# Fitting a Minibinder to the Tyrosine-Rich Loops of a VWFA Domain Protein

A tyrosine stands out at this binding site, set in a loop among other aromatic residues and just beyond a run of acidic ones. It belongs to the target, a VWFA domain-containing protein from Flavobacteriia.

Target sequence: MLRILTVLLITSFTTVMNAQDSTDDEHMEAYIVIADTSQTYSRLRSKMLSLSKKLEIKIDTMGRGFNSVKKLICLPENDEDELYAGYYFPRRYPSEVLSLEYLNYYTNDNNSTENTIALVTIITDDKAAAEKNLAKVKKYSKNAFVINVTLYMGCMH

The binder is a 67-residue miniprotein with four helices.

Starting sequence: MNFSPETIASLLFYYEKQREAAEKAFAFIDEHGPEAFEARFAPKSKFPDRYKDVLDAYLILKAREAQ

Predicted complex (target, then binder):
Amino acid sequence: MLRILTVLLITSFTTVMNAQDSTDDEHMEAYIVIADTSQTYSRLRSKMLSLSKKLEIKIDTMGRGFNSVKKLICLPENDEDELYAGYYFPRRYPSEVLSLEYLNYYTNDNNSTENTIALVTIITDDKAAAEKNLAKVKKYSKNAFVINVTLYMGCMH
Amino acid sequence: MNFSPETIASLLFYYEKQREAAEKAFAFIDEHGPEAFEARFAPKSKFPDRYKDVLDAYLILKAREAQ
Repeated sequence: MLRILTVLLITSFTTVMNAQDSTDDEHMEAYIVIADTSQTYSRLRSKMLSLSKKLEIKIDTMGRGFNSVKKLICLPENDEDELYAGYYFPRRYPSEVLSLEYLNYYTNDNNSTENTIALVTIITDDKAAAEKNLAKVKKYSKNAFVINVTLYMGCMH
Repeated sequence: MNFSPETIASLLFYYEKQREAAEKAFAFIDEHGPEAFEARFAPKSKFPDRYKDVLDAYLILKAREAQ
């Protein structure tokens, strides 16, 4: 009798302790509209400039450009940010601006090539806003699509 | 320390895109500790909370090395 009670209590505690709320990281469920993808930064940059004019959406690359020697979207080597000068950091907060991002950061899988670049037009938790943005973008970029992803927002440890 | 599989995948992808900076930051954390890293880099960051991505990647990689 005592052995059975001990096993039941341990099983109950382990089931409760394995609940999803034990993770230390924060996430947002986000909708991301992607106007186009490419392996070629300059091609998407040209499209970004065109879409910015046609849609009246601001470009915000967060100071990043393309380093042809590194083959990398990154801040300039001489940027004042000591941590990120010459390196990539992802856009991960809600905003409606145009930027060029690595697709694989958002998809969290191996289904796309490692260096596929996405032209992003909105990141939002509002599905209706994403669908409205997608409809506008499709007028000028027929292959535009939306993804629904879990975005890493940071850890408070 | 529990990171979801999505967080691990995102941080490892992010680590690969900034590996040289991450390795310098990891050496700093190894030598001076994470509190010193935060004090040194957080006030000067152009992008608040971005230093946390590097610290989180450090913790994930250290946890994997202990396995």

Every structure and outcome here comes from a structure prediction model, and no binding has been measured. Each candidate makes one or two substitutions in the baseline, the best design so far, and is compared with it. The starting sequence is the first baseline.

## The front half of the binder

What do Q18M, in the loop after helix 1, and A25S, in helix 2, do together? Predicted affinity stays about level. Methionine rests against the target's Tyr87 as glutamine did, and serine only grazes the target's Leu83, like the alanine before it. Neither side chain finds a new partner, and the baseline stands.

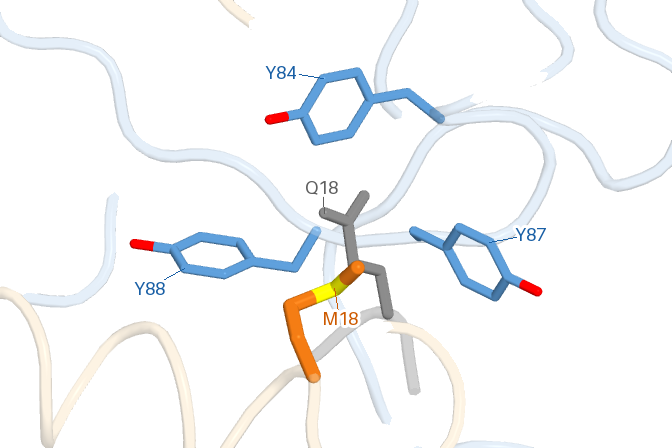
Q18M near target Tyr84, Tyr87 and Tyr88, with the old side chain in gray, the new one in orange and the target's residues in blue. Each close-up shows one of several predicted models, with close polar atoms joined by dashes; some don't hold up in repeat predictions, and the text doesn't count them.

How about F3E near the N-terminus, with F13Y in helix 1? Computed binding goes down. In the baseline, binder Phe3 lies against target Asp25 and Cys155, and binder Phe13 against target Tyr102, Asn104 and Tyr105. The candidate has no reliable bound structure. A glutamate beside Asp25 could be repelled, or the added hydroxyl could fit badly, but the two effects cannot be separated.

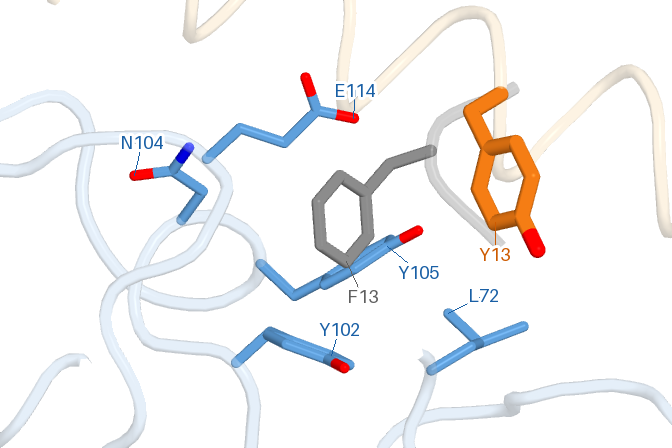
F13Y with target Tyr102, Asn104 and Tyr105.

What follows from A25K in helix 2? The candidate is a poorer predicted binder. Binder Ala25 only brushes target Leu83, and the lysine version cannot be placed with confidence. Since serine is tolerated here alongside Q18M, the trouble may be lysine's length or charge.

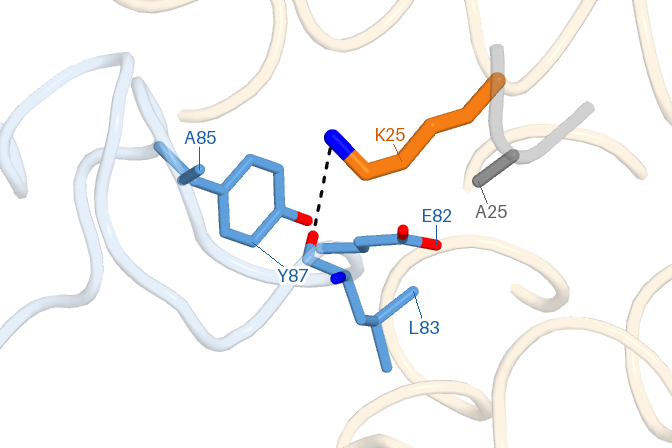
A25K with target Glu82, Leu83, Ala85 and Tyr87.

Does S4P in the N-terminal loop make a difference? Computed binding hardly moves, and serine stays. Binder Ser4 hydrogen-bonds to target Asp25 and His27, whereas proline, with neither a hydroxyl nor a backbone NH, simply leans on His27. Binder Asn2, Phe3 and Thr7 also lose contacts with target Asp24 or Asp25, suggesting that this polar network contributes little.

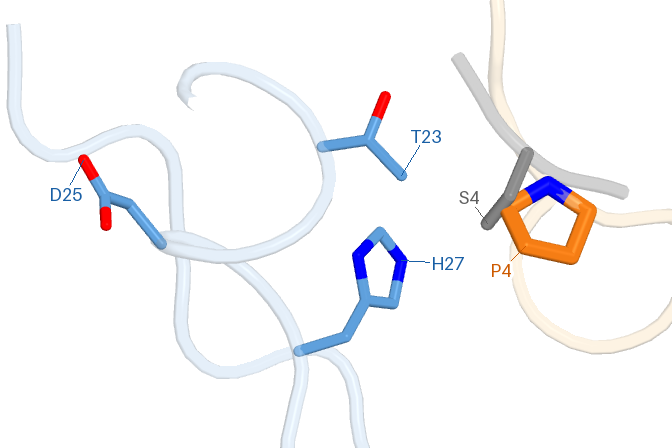
S4P beside target Thr23, Asp25 and His27.

What about T7R, early in helix 1? Predicted affinity falls. Binder Thr7 hydrogen-bonds to target Asp25 and His27 and sits against target Tyr152. Arginine might seem a natural partner for the aspartate, but no dependable pose emerges. Perhaps a spot that suits compact threonine cannot house so long a side chain.

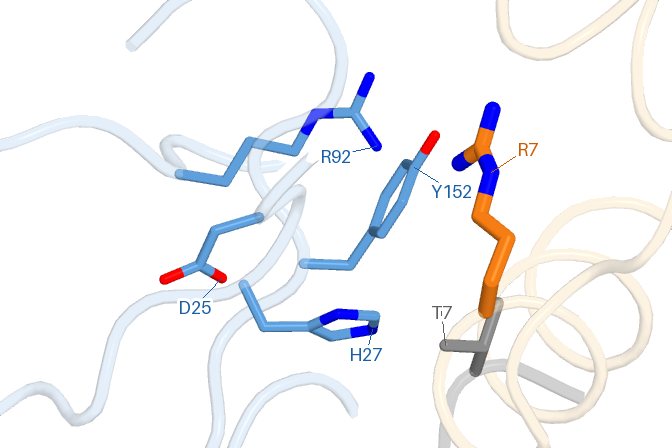
T7R among target Asp25, His27, Arg92 and Tyr152.

How does K17Q fare at the other end of helix 1? Predicted affinity is essentially unchanged, so lysine remains. Binder Lys17 lies along target Leu72, Tyr88 and Tyr102 and hydrogen-bonds to Asn115. With glutamine the binder shifts, and the new side chain meets target Tyr105 and bonds to Asn110. Binder Ser10 and Phe13 gain contacts while the N-terminal loop loses some, in what looks like an even trade.

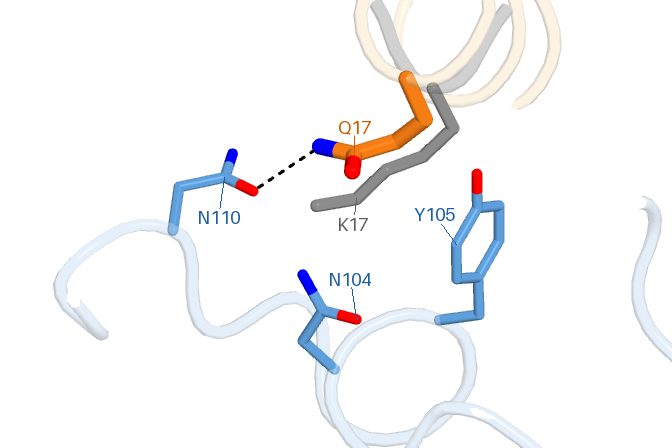
K17Q near target Asn104, Tyr105 and Asn110, with the old binder laid onto the new pose.

What happens with A21L in helix 2? Predicted affinity rises sharply, and this candidate becomes the baseline. Alanine reaches only target Tyr87, while leucine spans Leu83, Tyr84 and Tyr87. The likely benefit is that a larger nonpolar side chain buries more of this hydrophobic patch. Elsewhere, binder Asp49 gains a salt bridge to target Arg92, and the N-terminal loop gives up contacts with target Asp24 and Asp25.

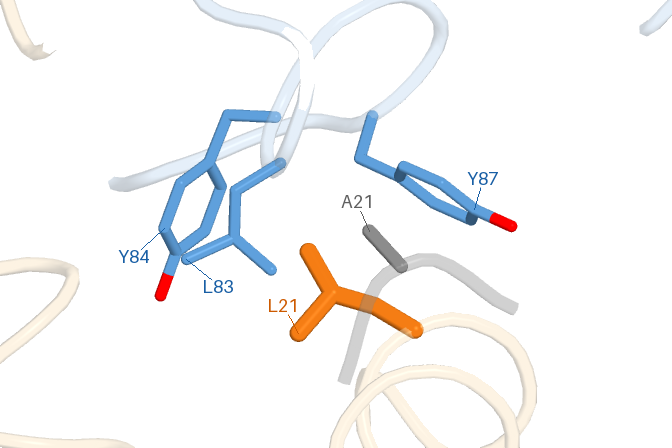
A21L with target Leu83, Tyr84 and Tyr87.

## The target's surface from Glu82 to Arg92

What does D49T do in helix 4? Computed binding goes down. Binder Asp49 pairs with target Arg92, but neutral threonine touches target Met156 instead, and the binder changes position. A new contact between binder Lys44 and target Glu82 apparently fails to repay the lost charge pair.

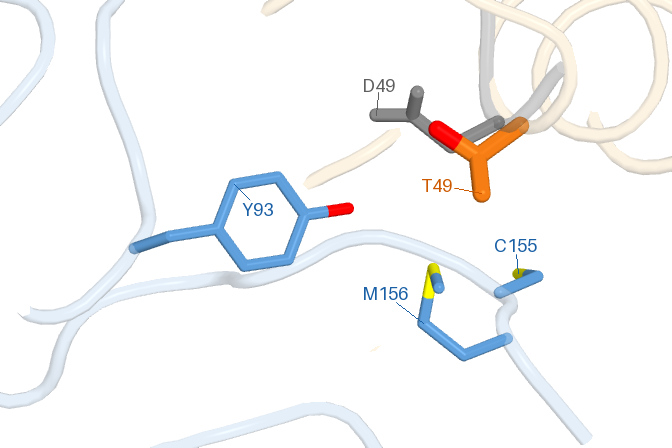
D49T near target Tyr93, Cys155 and Met156, with the old binder overlaid on the new pose.

And if L21A in helix 2 is combined with K52R in helix 4? The result is a far poorer predicted binder. Back at alanine, position 21 keeps target Tyr87 but loses Leu83 and Tyr84, and the pose shifts. Position 52 merely skims target Cys155 as either lysine or arginine. Because A21L alone has such a large effect, undoing it is probably the main cost.

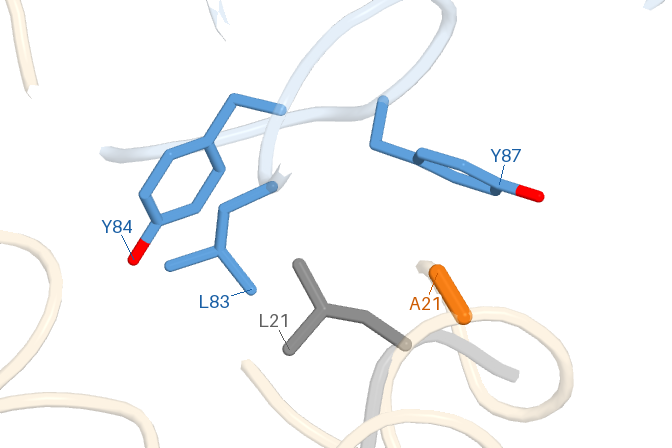
L21A beside target Leu83, Tyr84 and Tyr87.

What comes of L21I, paired with K44E in the loop after helix 3? Predicted affinity falls steeply. Isoleucine, which branches closer to the backbone than leucine, retains target Tyr87 but misses Leu83 and Tyr84. Meanwhile, binder Lys44 sits at the fringe of target Glu80, Asp81 and Glu82, and glutamate there puts a negative charge close to Glu82. Lost packing and repulsion are both plausible causes.

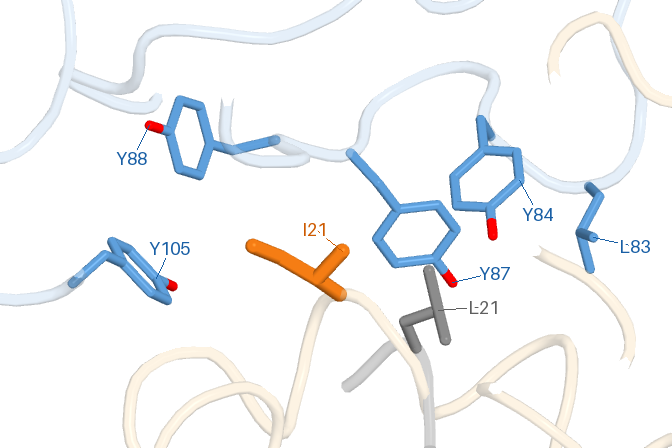
L21I with target Leu83, Tyr84, Tyr87, Tyr88 and Tyr105.

How does the design respond to F37G in helix 3? Computed binding goes down a long way. The ring of binder Phe37 covers target Leu83, while glycine makes no lasting contact. Binder Phe41 also parts from target Glu82, and binder Asp49 from target Arg92. These wider losses suggest that the ring supports its surroundings, or that flexible glycine loosens the helix.

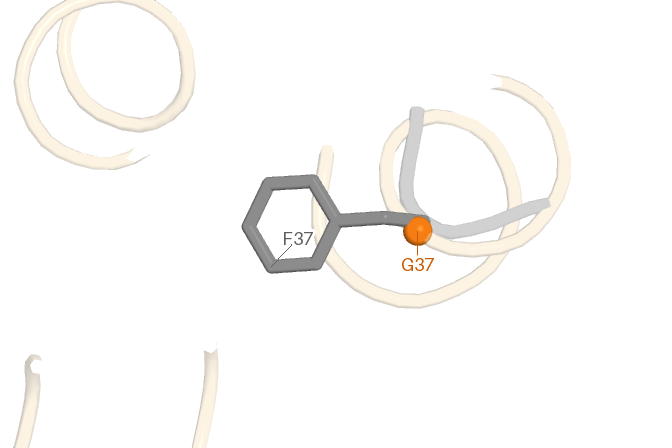
F37G, with the old binder laid onto the new pose and no target residue near enough to draw.

What is the effect of Q18D, after helix 1, together with D53R in helix 4? Predicted affinity falls. Binder Asp53 has a salt bridge to target Arg92 and a hydrogen bond to Tyr152, and arginine replaces these with a meeting of positive charges at Arg92. Position 18 trades a hydrogen bond to the backbone of target Tyr88 for one to Tyr105. The binder shifts, its Tyr14 leaving target Pro90 and its Glu20 leaving target Tyr87. Repulsion is a reasonable suspect, though this pair cannot establish it.

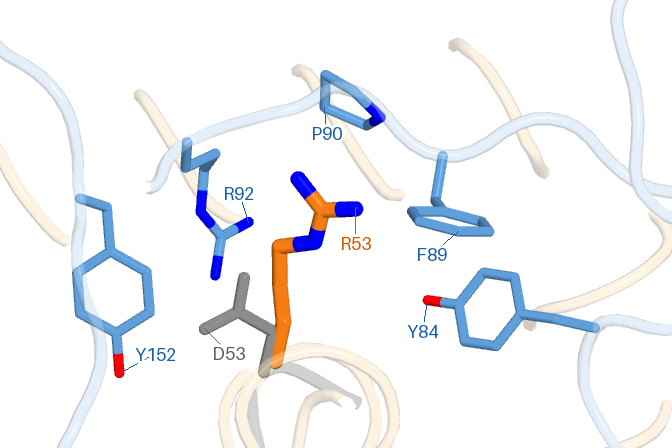
D53R near target Pro90, Arg92 and Tyr152, with the old binder superimposed on the new pose.

Where does F41W in helix 3 lead? It gives a poorer predicted binder. Binder Phe41 contacts target Glu82 and Leu83, but tryptophan keeps only Leu83. The binder moves, picking up contacts elsewhere while its Phe47 loses target Met62. The bigger ring may be unable to fit without disturbing the neighboring packing.

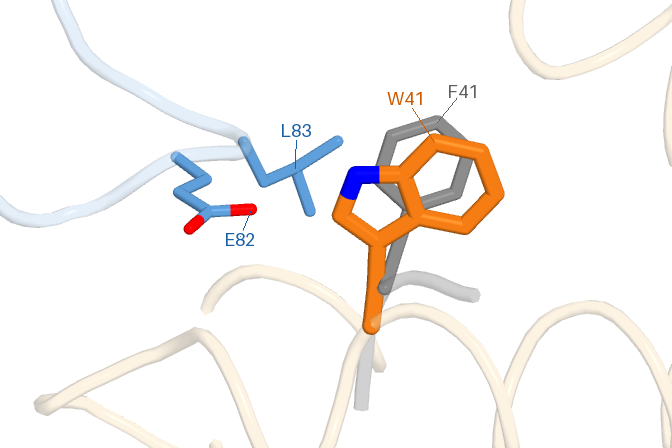
F41W next to target Glu82 and Leu83.

What about a charge reversal in helix 2, K24E? Computed binding probably goes down, though the result is uncertain. Binder Lys24 only just reaches target Tyr87, and glutamate forms a hydrogen bond with it, so the contacts do not explain a decline. Added negative charge near an acidic target loop is one possibility.

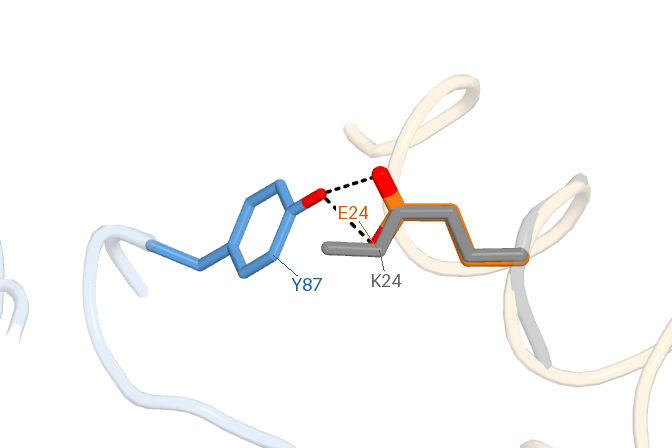
K24E and target Tyr87, with the old binder laid onto the new pose.

## Helix 4 and the binder's connecting loops

What does Y51W bring to helix 4? Predicted affinity rises by a wide margin, and the substitution joins A21L in the baseline. The direct contacts offer little explanation: tyrosine grazes target Leu83 and Tyr84, and tryptophan grazes only Leu83. Binder Lys17 does gain a hydrogen bond to target Asn104. The larger ring might improve the binder's internal packing, but that is conjecture.

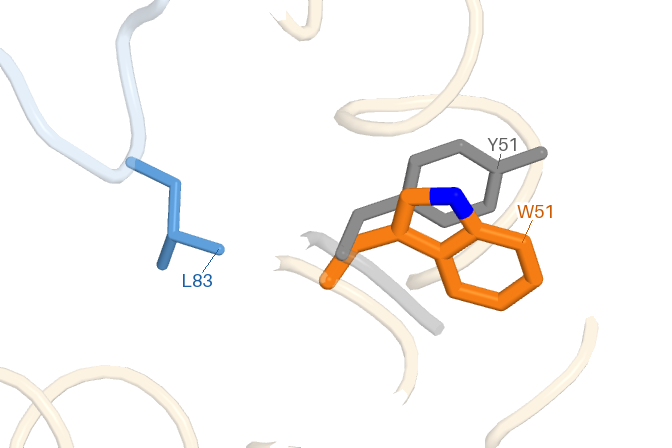
Y51W with target Leu83.

How do two loop substitutions, Q18W and S45N, play out? This candidate is a poorer predicted binder. Binder Gln18 hydrogen-bonds to target Tyr105 and the backbone of Tyr88, and tryptophan exchanges those bonds for packing against Tyr87. Asparagine at 45 turns a faint contact with target Asp81 into a hydrogen bond, but binder Tyr14, Lys17 and Glu20 all lose contacts. Disruption around position 18 may outweigh that gain, although neither substitution is tested alone.

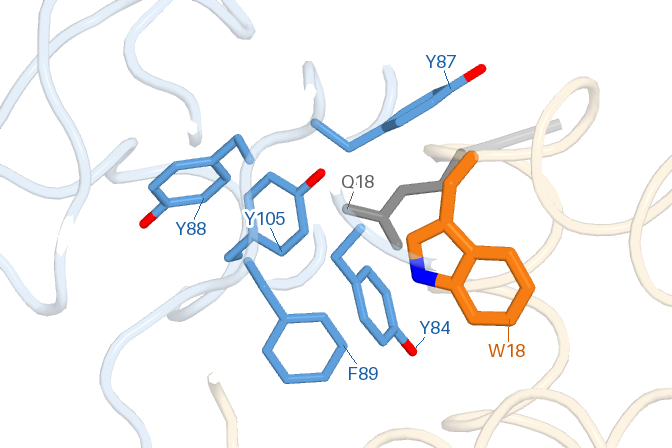
Q18W among target Tyr84, Tyr87, Tyr88, Phe89 and Tyr105.

What happens when helix 4 takes D53V? Computed binding goes down sharply. Valine rests on target Tyr152 but cannot reproduce the aspartate's salt bridge to target Arg92. The pose shifts, and binder Lys17 loses its bond to target Asn104. With no second substitution involved, this is firmer evidence that position 53 needs its negative charge, and it agrees with the D53R candidate.

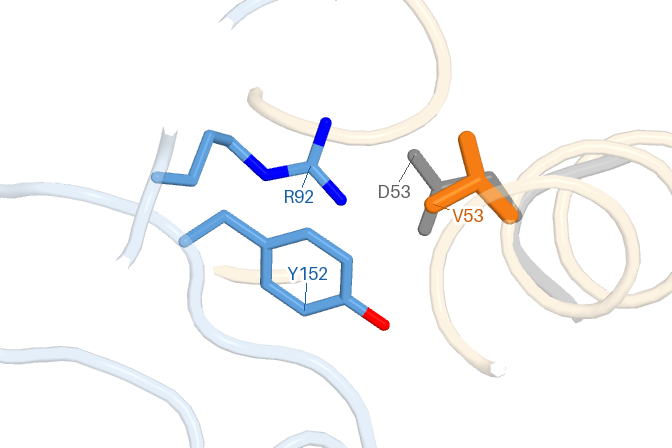
D53V near target Arg92 and Tyr152, with the old binder overlaid on the new pose.

How do R50G and D56A, both in helix 4, turn out? Predicted affinity rises, and both enter the baseline. Binder Arg50 forms a salt bridge with target Asp81 and lies against Tyr84 and Phe89, whereas glycine offers just a backbone hydrogen bond to Tyr84. Position 56 skims target Cys155 before and after. Binder Lys17 loses target Asn104, but binder Lys46 gains packing with target Leu75 and Asp81, and binder Phe47 with target Arg64. Removing the arginine may let that binder loop settle closer, though the credit cannot be assigned to either substitution.

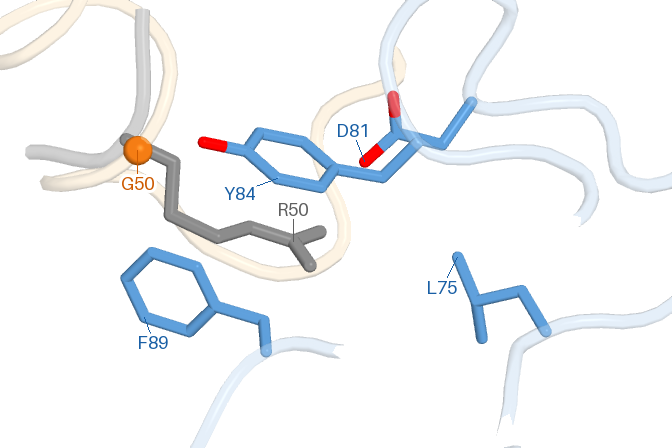
R50G with target Leu75, Asp81, Tyr84 and Phe89.

## The interface as a whole

The best design carries A21L, R50G, Y51W and D56A. It is a far better predicted binder than the starting sequence, and its interface is modelled with confidence.

Final sequence: MNFSPETIASLLFYYEKQRELAEKAFAFIDEHGPEAFEARFAPKSKFPDGWKDVLAAYLILKAREAQ

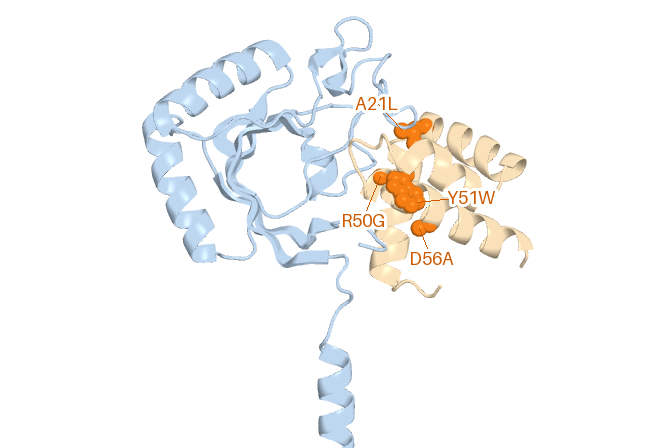
The whole final complex, with the target in pale blue, the binder in pale orange and the side chains that differ from the start as orange spheres.

Above all, the predictions favor well-fitted hydrophobic cover for the target's Leu83, Tyr84 and Tyr87. Binder Leu21 spans that patch, with Phe37 and Phe41 joining it at Leu83. Size appears to matter in both directions, since alanine at 21, glycine at 37 and tryptophan at 41 all lower predicted affinity. Tryptophan is strongly favored at binder position 51, despite making little direct contact.

They also favor complementary charges. The target's Arg92 calls for an acidic partner, supplied by binder Asp53. Aspartate is also preferred to threonine at 49, although its salt bridge is absent from the final model. On the acidic loop, binder Arg40, Lys44 and Lys46 pair with target Glu82, Glu80 and Asp79, respectively.

Around this core, binder Phe13, Tyr14 and Phe47 supply aromatic packing, Gln18 supplies hydrogen bonds, and small residues at 50 and 56 are favored as a pair. The hydrogen bonds of the N-terminal loop look dispensable. The predictions argue against long, positive side chains at binder positions 7 and 25, against removing the acid at 53 and, more tentatively, against adding negative charge at 24 or 44 near the target's acidic loop.